The binder covers a patch of the target made from one edge strand, two helices and the loops beside them. Exposed tryptophans give the patch broad, greasy, aromatic ground, while arginines and histidines around them add positive charge and hydrogen-bonding groups. The target is ClpS, the ATP-dependent Clp protease adapter protein, from Actinomycetota; the binder is a 63-residue minibinder. Every structure and every outcome here is a structure prediction model's output; no assay has measured any of them.

Target sequence: MATLTITEEKIDTSSLNALDSSWRVVLWNDPINLISYVIFVLRSTFGYSLEKATELTMEVHNHGRSIVSSGKREKAEADAHSLHQFGLWATLEREPA

Starting binder sequence: GRRRVEFIVLAPPGFPLNIIRNALVNLGEERGEPARVRIERVPERDPDSPYDRYDVTVEVDVD

Predicted complex (target, then binder):
């Protein structure tokens, strides 16, 4: 539920630890790939519905980035690698310990 | 005062860091909260990792 925002309150870390014990896979906007292609990739890679994949794609298009997956480091790396194989721009991120 | 948000980012070699900086700056402008973004490359703890590690700091002036 909680999403990464550019402005952050310094708050109780137990709340963040419940959501941020894992790595987040971030998809970044790129000027070349078509919206329909990105939607296809998110559906193919993550099994998302058309509605969810569209929502995430529009978030990337409109805001420059979106969190598209999360998990332990090995899973997040595999997810990011899959996105890279499709030519999309992805990174992993988490808050510091 | 200022608010400061810090992230650890892992990116593949050659990832265009200006994409990260520009997107975070644009998000700050969209919110009416101008942001300064600093990206520092730091050693990755896992020597077998195929990723480069960056510490990203976003500073926003709030009144």
């Amino acid at each position: 539920m909680a999403t990464l925002t550019i402005t952050e309150e310094k708050i109780d870390t137990s709340s963040l630890n419940a959501l941020d014990s894992s790595w987040r896979v971030v998809l970044w906007n790129d000027p070349i790939n078509l919206i329909s292609y990105v939607i296809f990739v998110l559906r193919s890679t993550f099994g998302y519905s058309l509605e969810k994949a569209t929502e995430l794609t529009m978030e990337v298009h409109n805001h420059g980035r979106s969190i598209v997956s999360s998990g332990k480091r090995e899973k997040a790396e595999a997810d990011a690698h899959s996105l890279h194989q499709f030519g999309l721009w992805a990174t992993l991120e988490r808050e510091p310990a | 005062g200022r608010r400061r948000v810090e992230f650890i980012v892992l990116a593949p070699p050659g990832f265009p860091l200006n994409i990260i900086r520009n997107a975070l700056v644009n998000l700050g402008e969209e919110r009416g909260e101008p942001a300064r973004v600093r990206i520092e490359r730091v050693p990755e703890r896992d020597p077998d990792s195929p990723y480069d590690r960056y510490d990203v700091t976003v500073e926003v002036d709030v009144d």

In the starting design, the binder's first strand (E6 to L10) runs along the target's edge strand, with backbone H-bonds from I8 to R94 and from L10 to L92. Its first helix (I19 to E30) lies over W28, G64, H63 and R65. Between them, loop residues F15 and P16 meet W89. Farther along, E44, S49 and Y51 reach R73 and E77. This design is the first incumbent.

### Design 1: F7V, F15A, L24P, E44D

Problem: If we swap these four mutations into the starting design, does the binder hold onto the target any differently?

Solution: Yes, it is predicted to lose hold by a large margin, so the incumbent stays. In the loop, F15 packs against W28, W89 and T91, but A15 keeps only W89, probably because its side chain is so small. The whole pose also shifts, and V9, A23 and L27 each lose a contact. D44 still forms the salt bridge with R73. The four mutations can't be separated here.

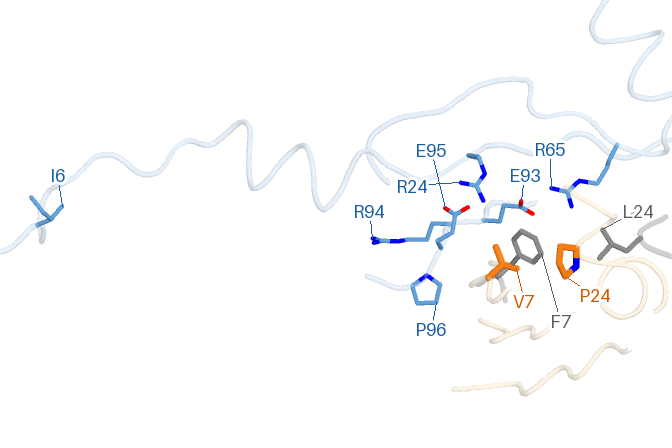
F7V and L24P near the target's R24, R65, E93 and P96, with old side chains gray, new ones orange and target residues blue. Throughout, dashed lines are the polar contacts of just the one model drawn; a bond that most other predictions lack is treated as absent in the text.

### Design 2: F7R

Problem: Would swapping the incumbent for the F7R variant improve our hit against the target?

Solution: No, it's predicted to be a lateral change, and the incumbent stays. F7, on the first strand, only grazes R24, E93, R94 and P96. R7 gains a salt bridge with the target's E93 but also sits near R24, which carries the same positive charge. The attraction and the repulsion may roughly cancel.

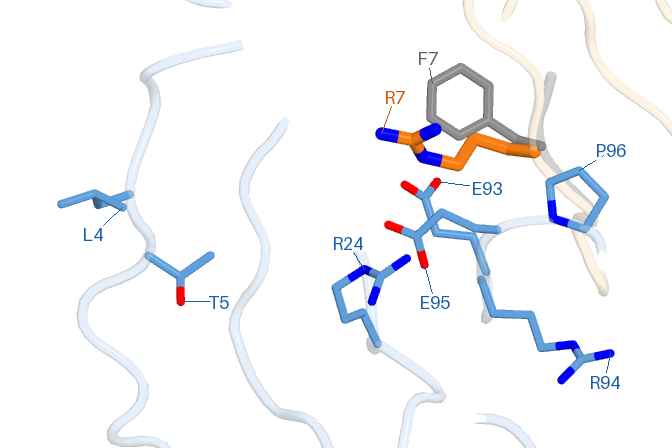
F7R beside the target's R24, E93 and E95.

### Design 3: I8Y, I20F, L27Q, V58P

Problem: Predict the outcome of these four mutations on complex formation with the target.

Solution: Complex formation is predicted to be strongly disfavoured, and the incumbent stays. The model finds no dependable placement for this binder. Three of the replaced residues are greasy contacts: I8 on W23, R94 and P96, I20 on W28, and L27 on H63 and R65. V58 has no steady contact. Polar Q27 probably suits its spot less well than leucine, but the set hides each mutation's share.

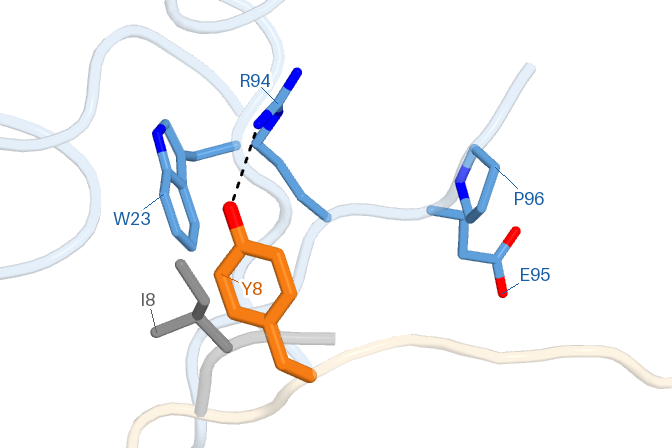
I8Y near the target's W23, R94 and P96.

### Design 4: L10W, P16T, I19Q, R31L

Problem: Say what these four mutations do to the interaction with the target.

Solution: They are predicted to loosen it severely, and the incumbent stays. The binding pose is lost. L10 packs on W23 and L92 from the first strand, while P16 in the loop and I19 on the helix both lean on W89. Q19 and T16 put polar groups against that tryptophan, a likely handicap, though no single mutation can be blamed.

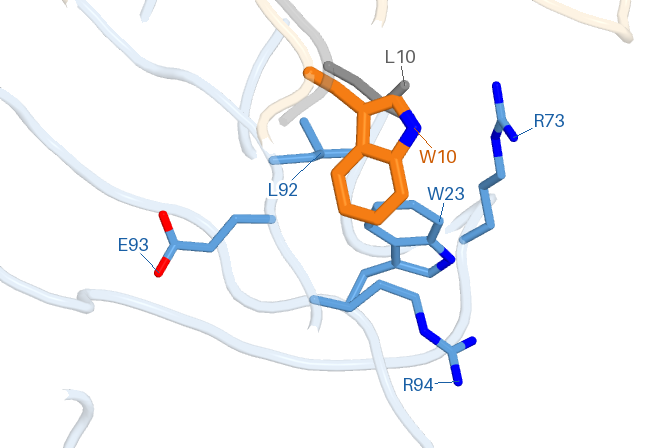
L10W, laid onto the earlier design's pose, near the target's W23 and L92.

### Design 5: F7G, I19R, A23V, L27V

Problem: If we swap in this variant, does the binder hold onto the target any differently?

Solution: Yes, it is predicted to lose hold by a wide margin, and the incumbent stays. No reliable pose emerges. Three of the mutations fall on the helix face that covers W28, W89, G64, H63 and R65. V27 is smaller than leucine and may fill less space by H63 and R65, but the contacts don't show which mutation matters most.

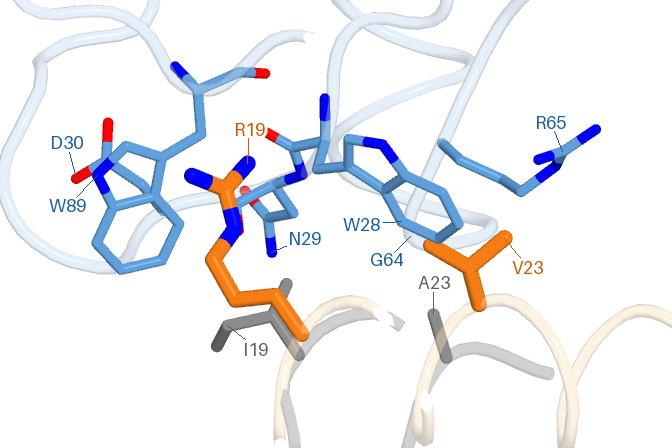
A23V and I19R, laid onto the earlier design's pose, near the target's W28, G64 and W89.

### Design 6: V9K

Problem: Would swapping the incumbent for the V9K variant improve our hit against the target?

Solution: No, a large setback is predicted, and the incumbent stays. With this one mutation, the model can no longer place the binder. V9 sits mid-strand and packs on T91. Lysine is long and charged, so it probably pays a price for being buried where a small greasy side chain fits.

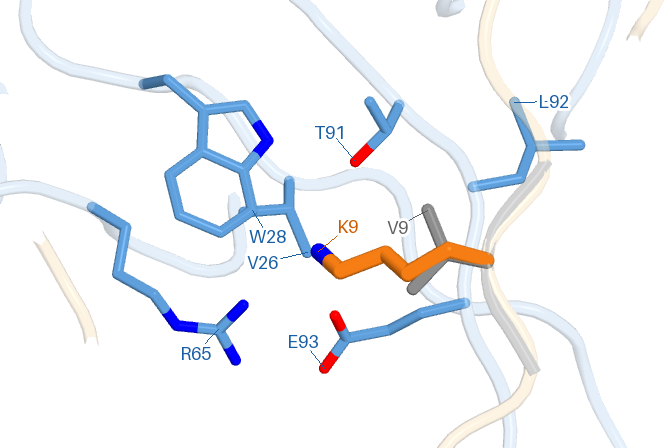
V9K, laid onto the earlier design's pose, near the target's W28, T91 and E93.

### Design 7: P16V

Problem: Predict the outcome of P16V on complex formation with the target.

Solution: Complex formation is predicted to be strongly disfavoured, and the incumbent stays. P16 packs on W89 from the loop before the helix. Valine is greasy too, so lost greasiness is a poor explanation. Proline's rigid ring, which valine lacks, may be what counts.

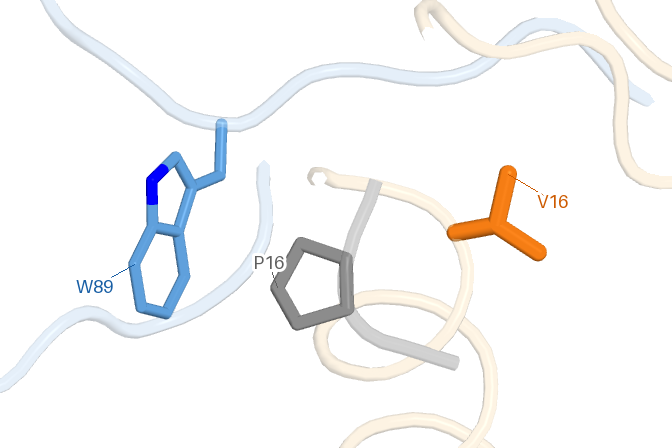
P16V, laid onto the earlier design's pose, beside the target's W89.

### Design 8: I20P, L24V, E33D, V58L

Problem: Say what these four mutations do to the interaction with the target.

Solution: They are predicted to loosen it greatly, and the incumbent stays. The model settles on no pose. I20 packs on W28 from the helix, L24 only brushes R65, and E33 and V58 have no steady contact. Proline tends to break helices, so P20 is a natural suspect, though not an isolated one.

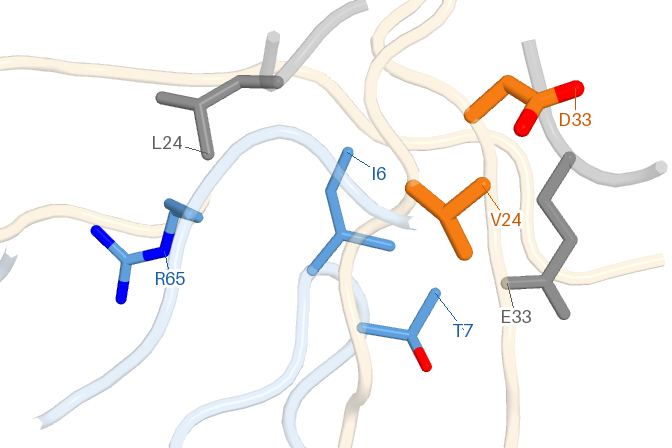
L24V and E33D, laid onto the earlier design's pose, near the target's I6, T7 and R65.

### Design 9: A23T

Problem: If we swap in the A23T variant, does the binder hold onto the target any differently?

Solution: Yes, it is predicted to hold on better, and A23T is carried forward in a new incumbent. A23 packs on W28 and G64 from the middle of the helix. T23 keeps both and adds R65, probably because its larger side chain reaches farther.

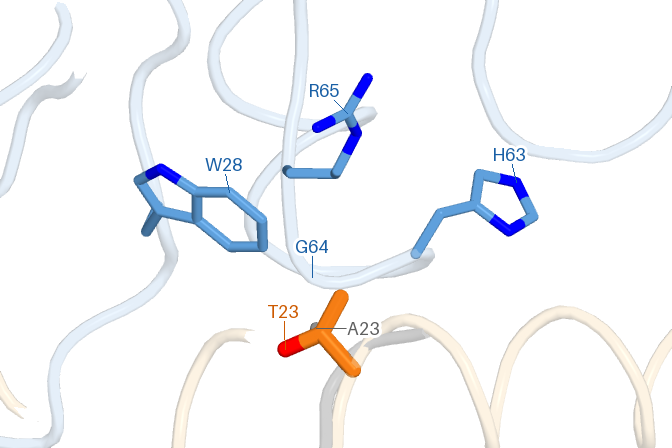
A23T near the target's W28, G64 and R65.

### Design 10: I8S, P16M, L27R, E44I

Problem: Would swapping the incumbent for this variant improve our hit against the target?

Solution: No, a large setback is predicted, and the incumbent stays. The pose dissolves. I44 cannot make E44's salt bridge with R73, and R27 brings positive charge toward R65, where leucine packs. Charge may thus be part of the trouble, but I8 and P16 change as well.

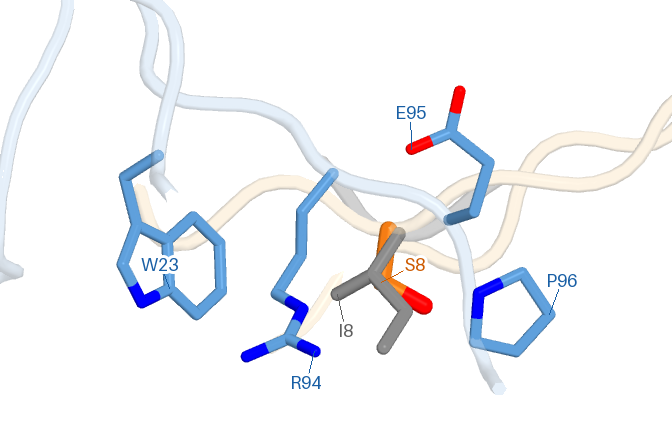
I8S, laid onto the earlier design's pose, near the target's W23, R94 and P96.

### Design 11: I8T, R31H, Y51F, V60L

Problem: Predict the outcome of these four mutations on complex formation with the target.

Solution: Complex formation is predicted to be disfavoured, and the incumbent stays. T8 keeps its backbone H-bond to R94 and its packing on W23, but loses the packing on R94 and P96, perhaps because threonine is smaller and more polar than isoleucine. F51 still packs on E77, H84 and L92, and adds A80. Positions 31 and 60 hardly touch the target before or after.

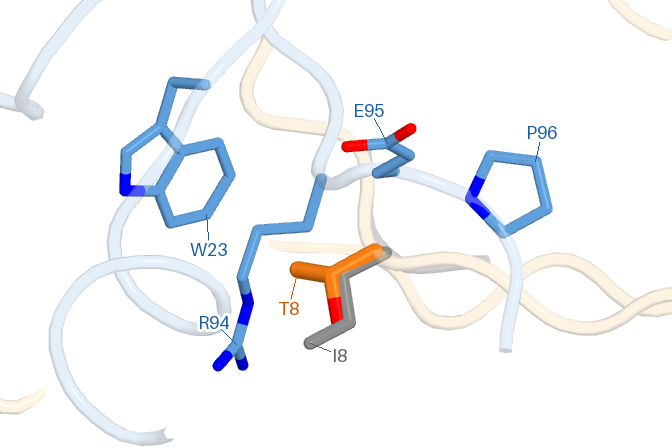
I8T near the target's W23, R94 and P96.

### Design 12: P16K, E30S, R31F, E33Q

Problem: Say what these four mutations do to the interaction with the target.

Solution: They are predicted to loosen it, and the incumbent stays. K16 gives up the packing on W89, and S30 gives up E30's H-bond to H63 at the helix end. Serine's shorter side chain may simply not reach. F31 makes only slight contact, with L4, and position 33 has none. The losses at 16 and 30 can't be weighed separately.

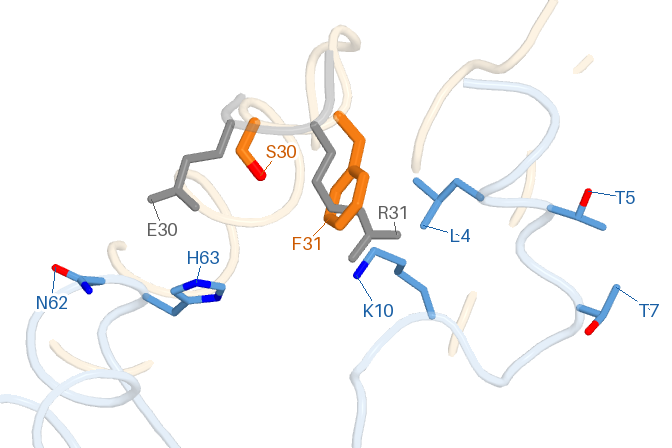
R31F and E30S near the target's L4, T5 and H63.

### Design 13: F7V, F15A, I20P, L27I

Problem: If we swap in this variant, does the binder hold onto the target any differently?

Solution: Yes, it is predicted to lose hold by a large margin, and the incumbent stays. The model offers no trustworthy pose. F15 and I20 both pack on W28, so A15 and P20 together probably strip greasy cover from that tryptophan. The effects of V7 and I27 remain hidden.

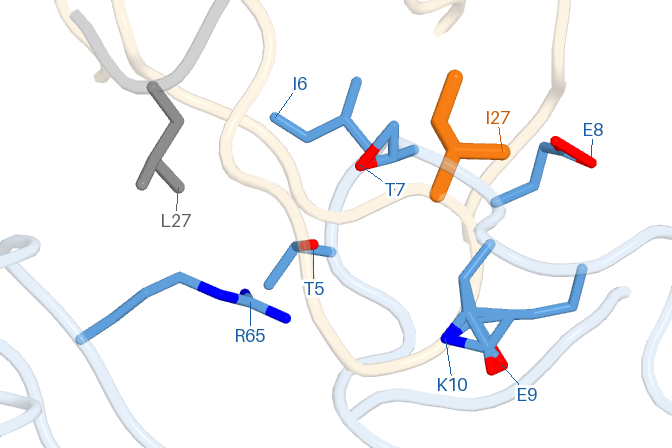
L27I, laid onto the earlier design's pose, near the target's T5, I6 and R65.

### Design 14: I19T

Problem: Would swapping the incumbent for the I19T variant improve our hit against the target?

Solution: No, it's predicted to be a lateral change, and the incumbent stays. At the start of the helix, T19 packs on W28 and W89 just as I19 does. Threonine is more polar, but it has a similar branched shape, which may be enough here.

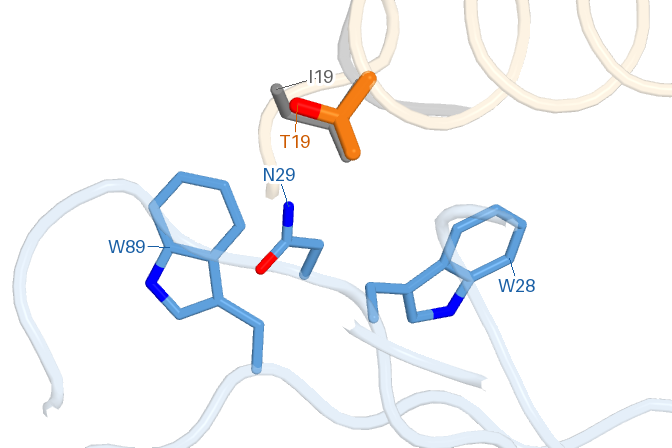
I19T near the target's W28 and W89.

### Design 15: P16S, T23A, L27F, Y51F

Problem: Predict the outcome of these four mutations on complex formation with the target.

Solution: Complex formation is predicted to be strongly disfavoured, and the incumbent stays. No steady pose survives. S16 replaces the proline on W89, and A23 undoes the mutation that added R65. Small, polar serine is probably a poor partner for W89, but F27 and F51 change at the same time.

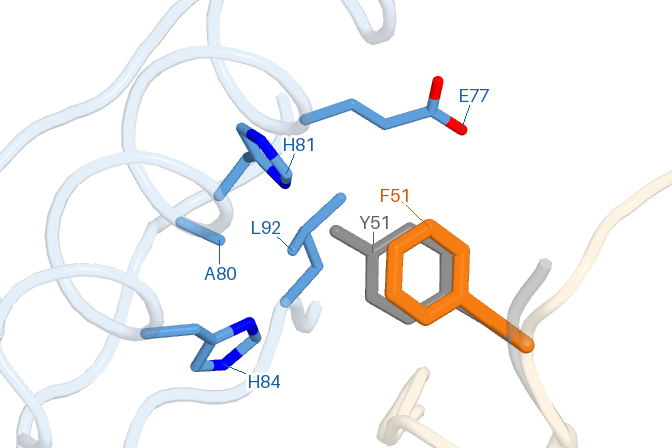
Y51F, laid onto the earlier design's pose, near the target's E77, H84 and L92.

### Design 16: E6V, F7R, I19T, D55R

Problem: Say what these four mutations do to the interaction with the target.

Solution: They are predicted to tighten it, and all four are carried forward beside T23 in a new incumbent. V6 packs on P96, which E6 only grazes, probably because valine is greasy. R7 packs on E95 but stays near R24, and T19 keeps W28 and W89. R55 touches nothing steadily. There are costs: I8 loses W23, and the binder's R53 now sits near like-charged R73. F7R and I19T each look neutral alone in earlier incumbents, so the gain may come from E6V, D55R or the combination.

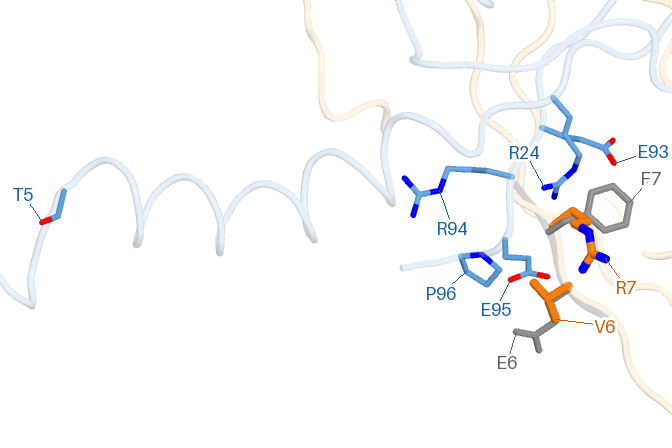
F7R and E6V near the target's R24, E95 and P96.

### Design 17: L10Q, A11S, L27H, Y51L

Problem: If we swap in this variant, does the binder hold onto the target any differently?

Solution: Yes, it is predicted to lose hold by a large margin, and the incumbent stays. The model cannot seat the binder. L10 packs on W23 and L92, and polar Q10 is probably less at home there. L51 also gives up the aromatic ring that packs on E77, H84 and L92. A11 barely meets T91. The shares stay unresolved.

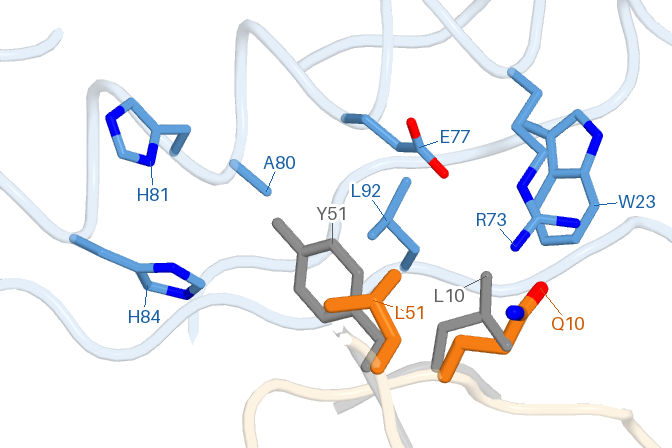
L10Q and Y51L near the target's W23, E77, H84 and L92.

### Design 18: P16L

Problem: Would swapping the incumbent for the P16L variant improve our hit against the target?

Solution: No, a large setback is predicted, and the incumbent stays. The pose is lost with this single mutation. Leucine is as greasy as proline and larger, so the loop may need proline's rigidity as well as a surface for W89.

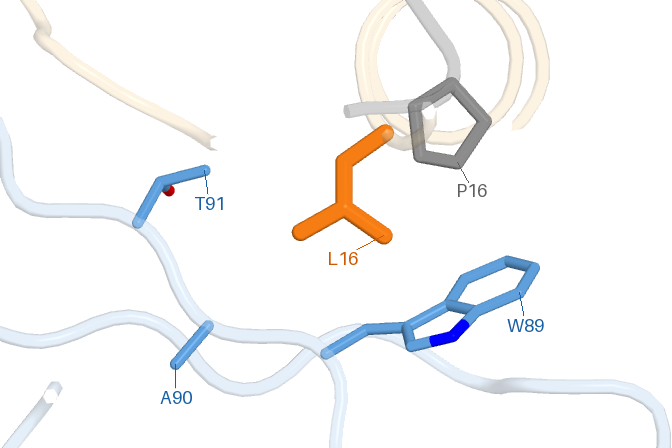
P16L, laid onto the earlier design's pose, near the target's W89 and T91.

### The best design, and what this target wants

The best design is the incumbent from design 16, carrying E6V, F7R, I19T, A23T and D55R. It is predicted to bind far better than the starting design.

Final binder sequence: GRRRVVRIVLAPPGFPLNTIRNTLVNLGEERGEPARVRIERVPERDPDSPYDRYRVTVEVDVD

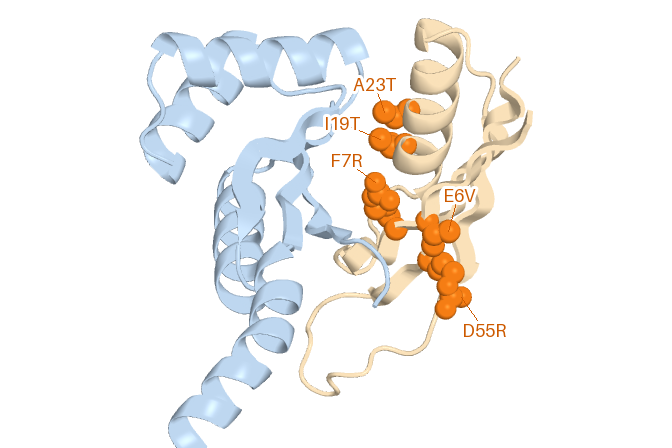
The whole final complex, with the target pale blue, the binder pale orange and the side chains that differ from the start as orange spheres.

The predictions favor a greasy first strand along the target's edge. Position 9 wants a small greasy residue, not lysine. I8 and L10 are best kept, though their replacements are only tried in company. Valine at 6 suits P96, with its credit still shared. Position 7 accepts phenylalanine or arginine.

P16 is the clearest demand: valine and leucine each fail alone, and every other replacement sits in a losing set. On the helix, threonine at 23 beats alanine, and 19 accepts isoleucine or threonine. F15, I20 and L27 are best left alone, since every set that changes them loses, even when the newcomer is greasy. Proline within the helix is a risk worth avoiding.

Around the rim, the predictions favor an acid at 44 for R73, E30 for H63 and an aromatic at 51, all with less certainty, because each is tested only alongside other mutations. Extra positive charge near R24, R65 or R73 calls for caution.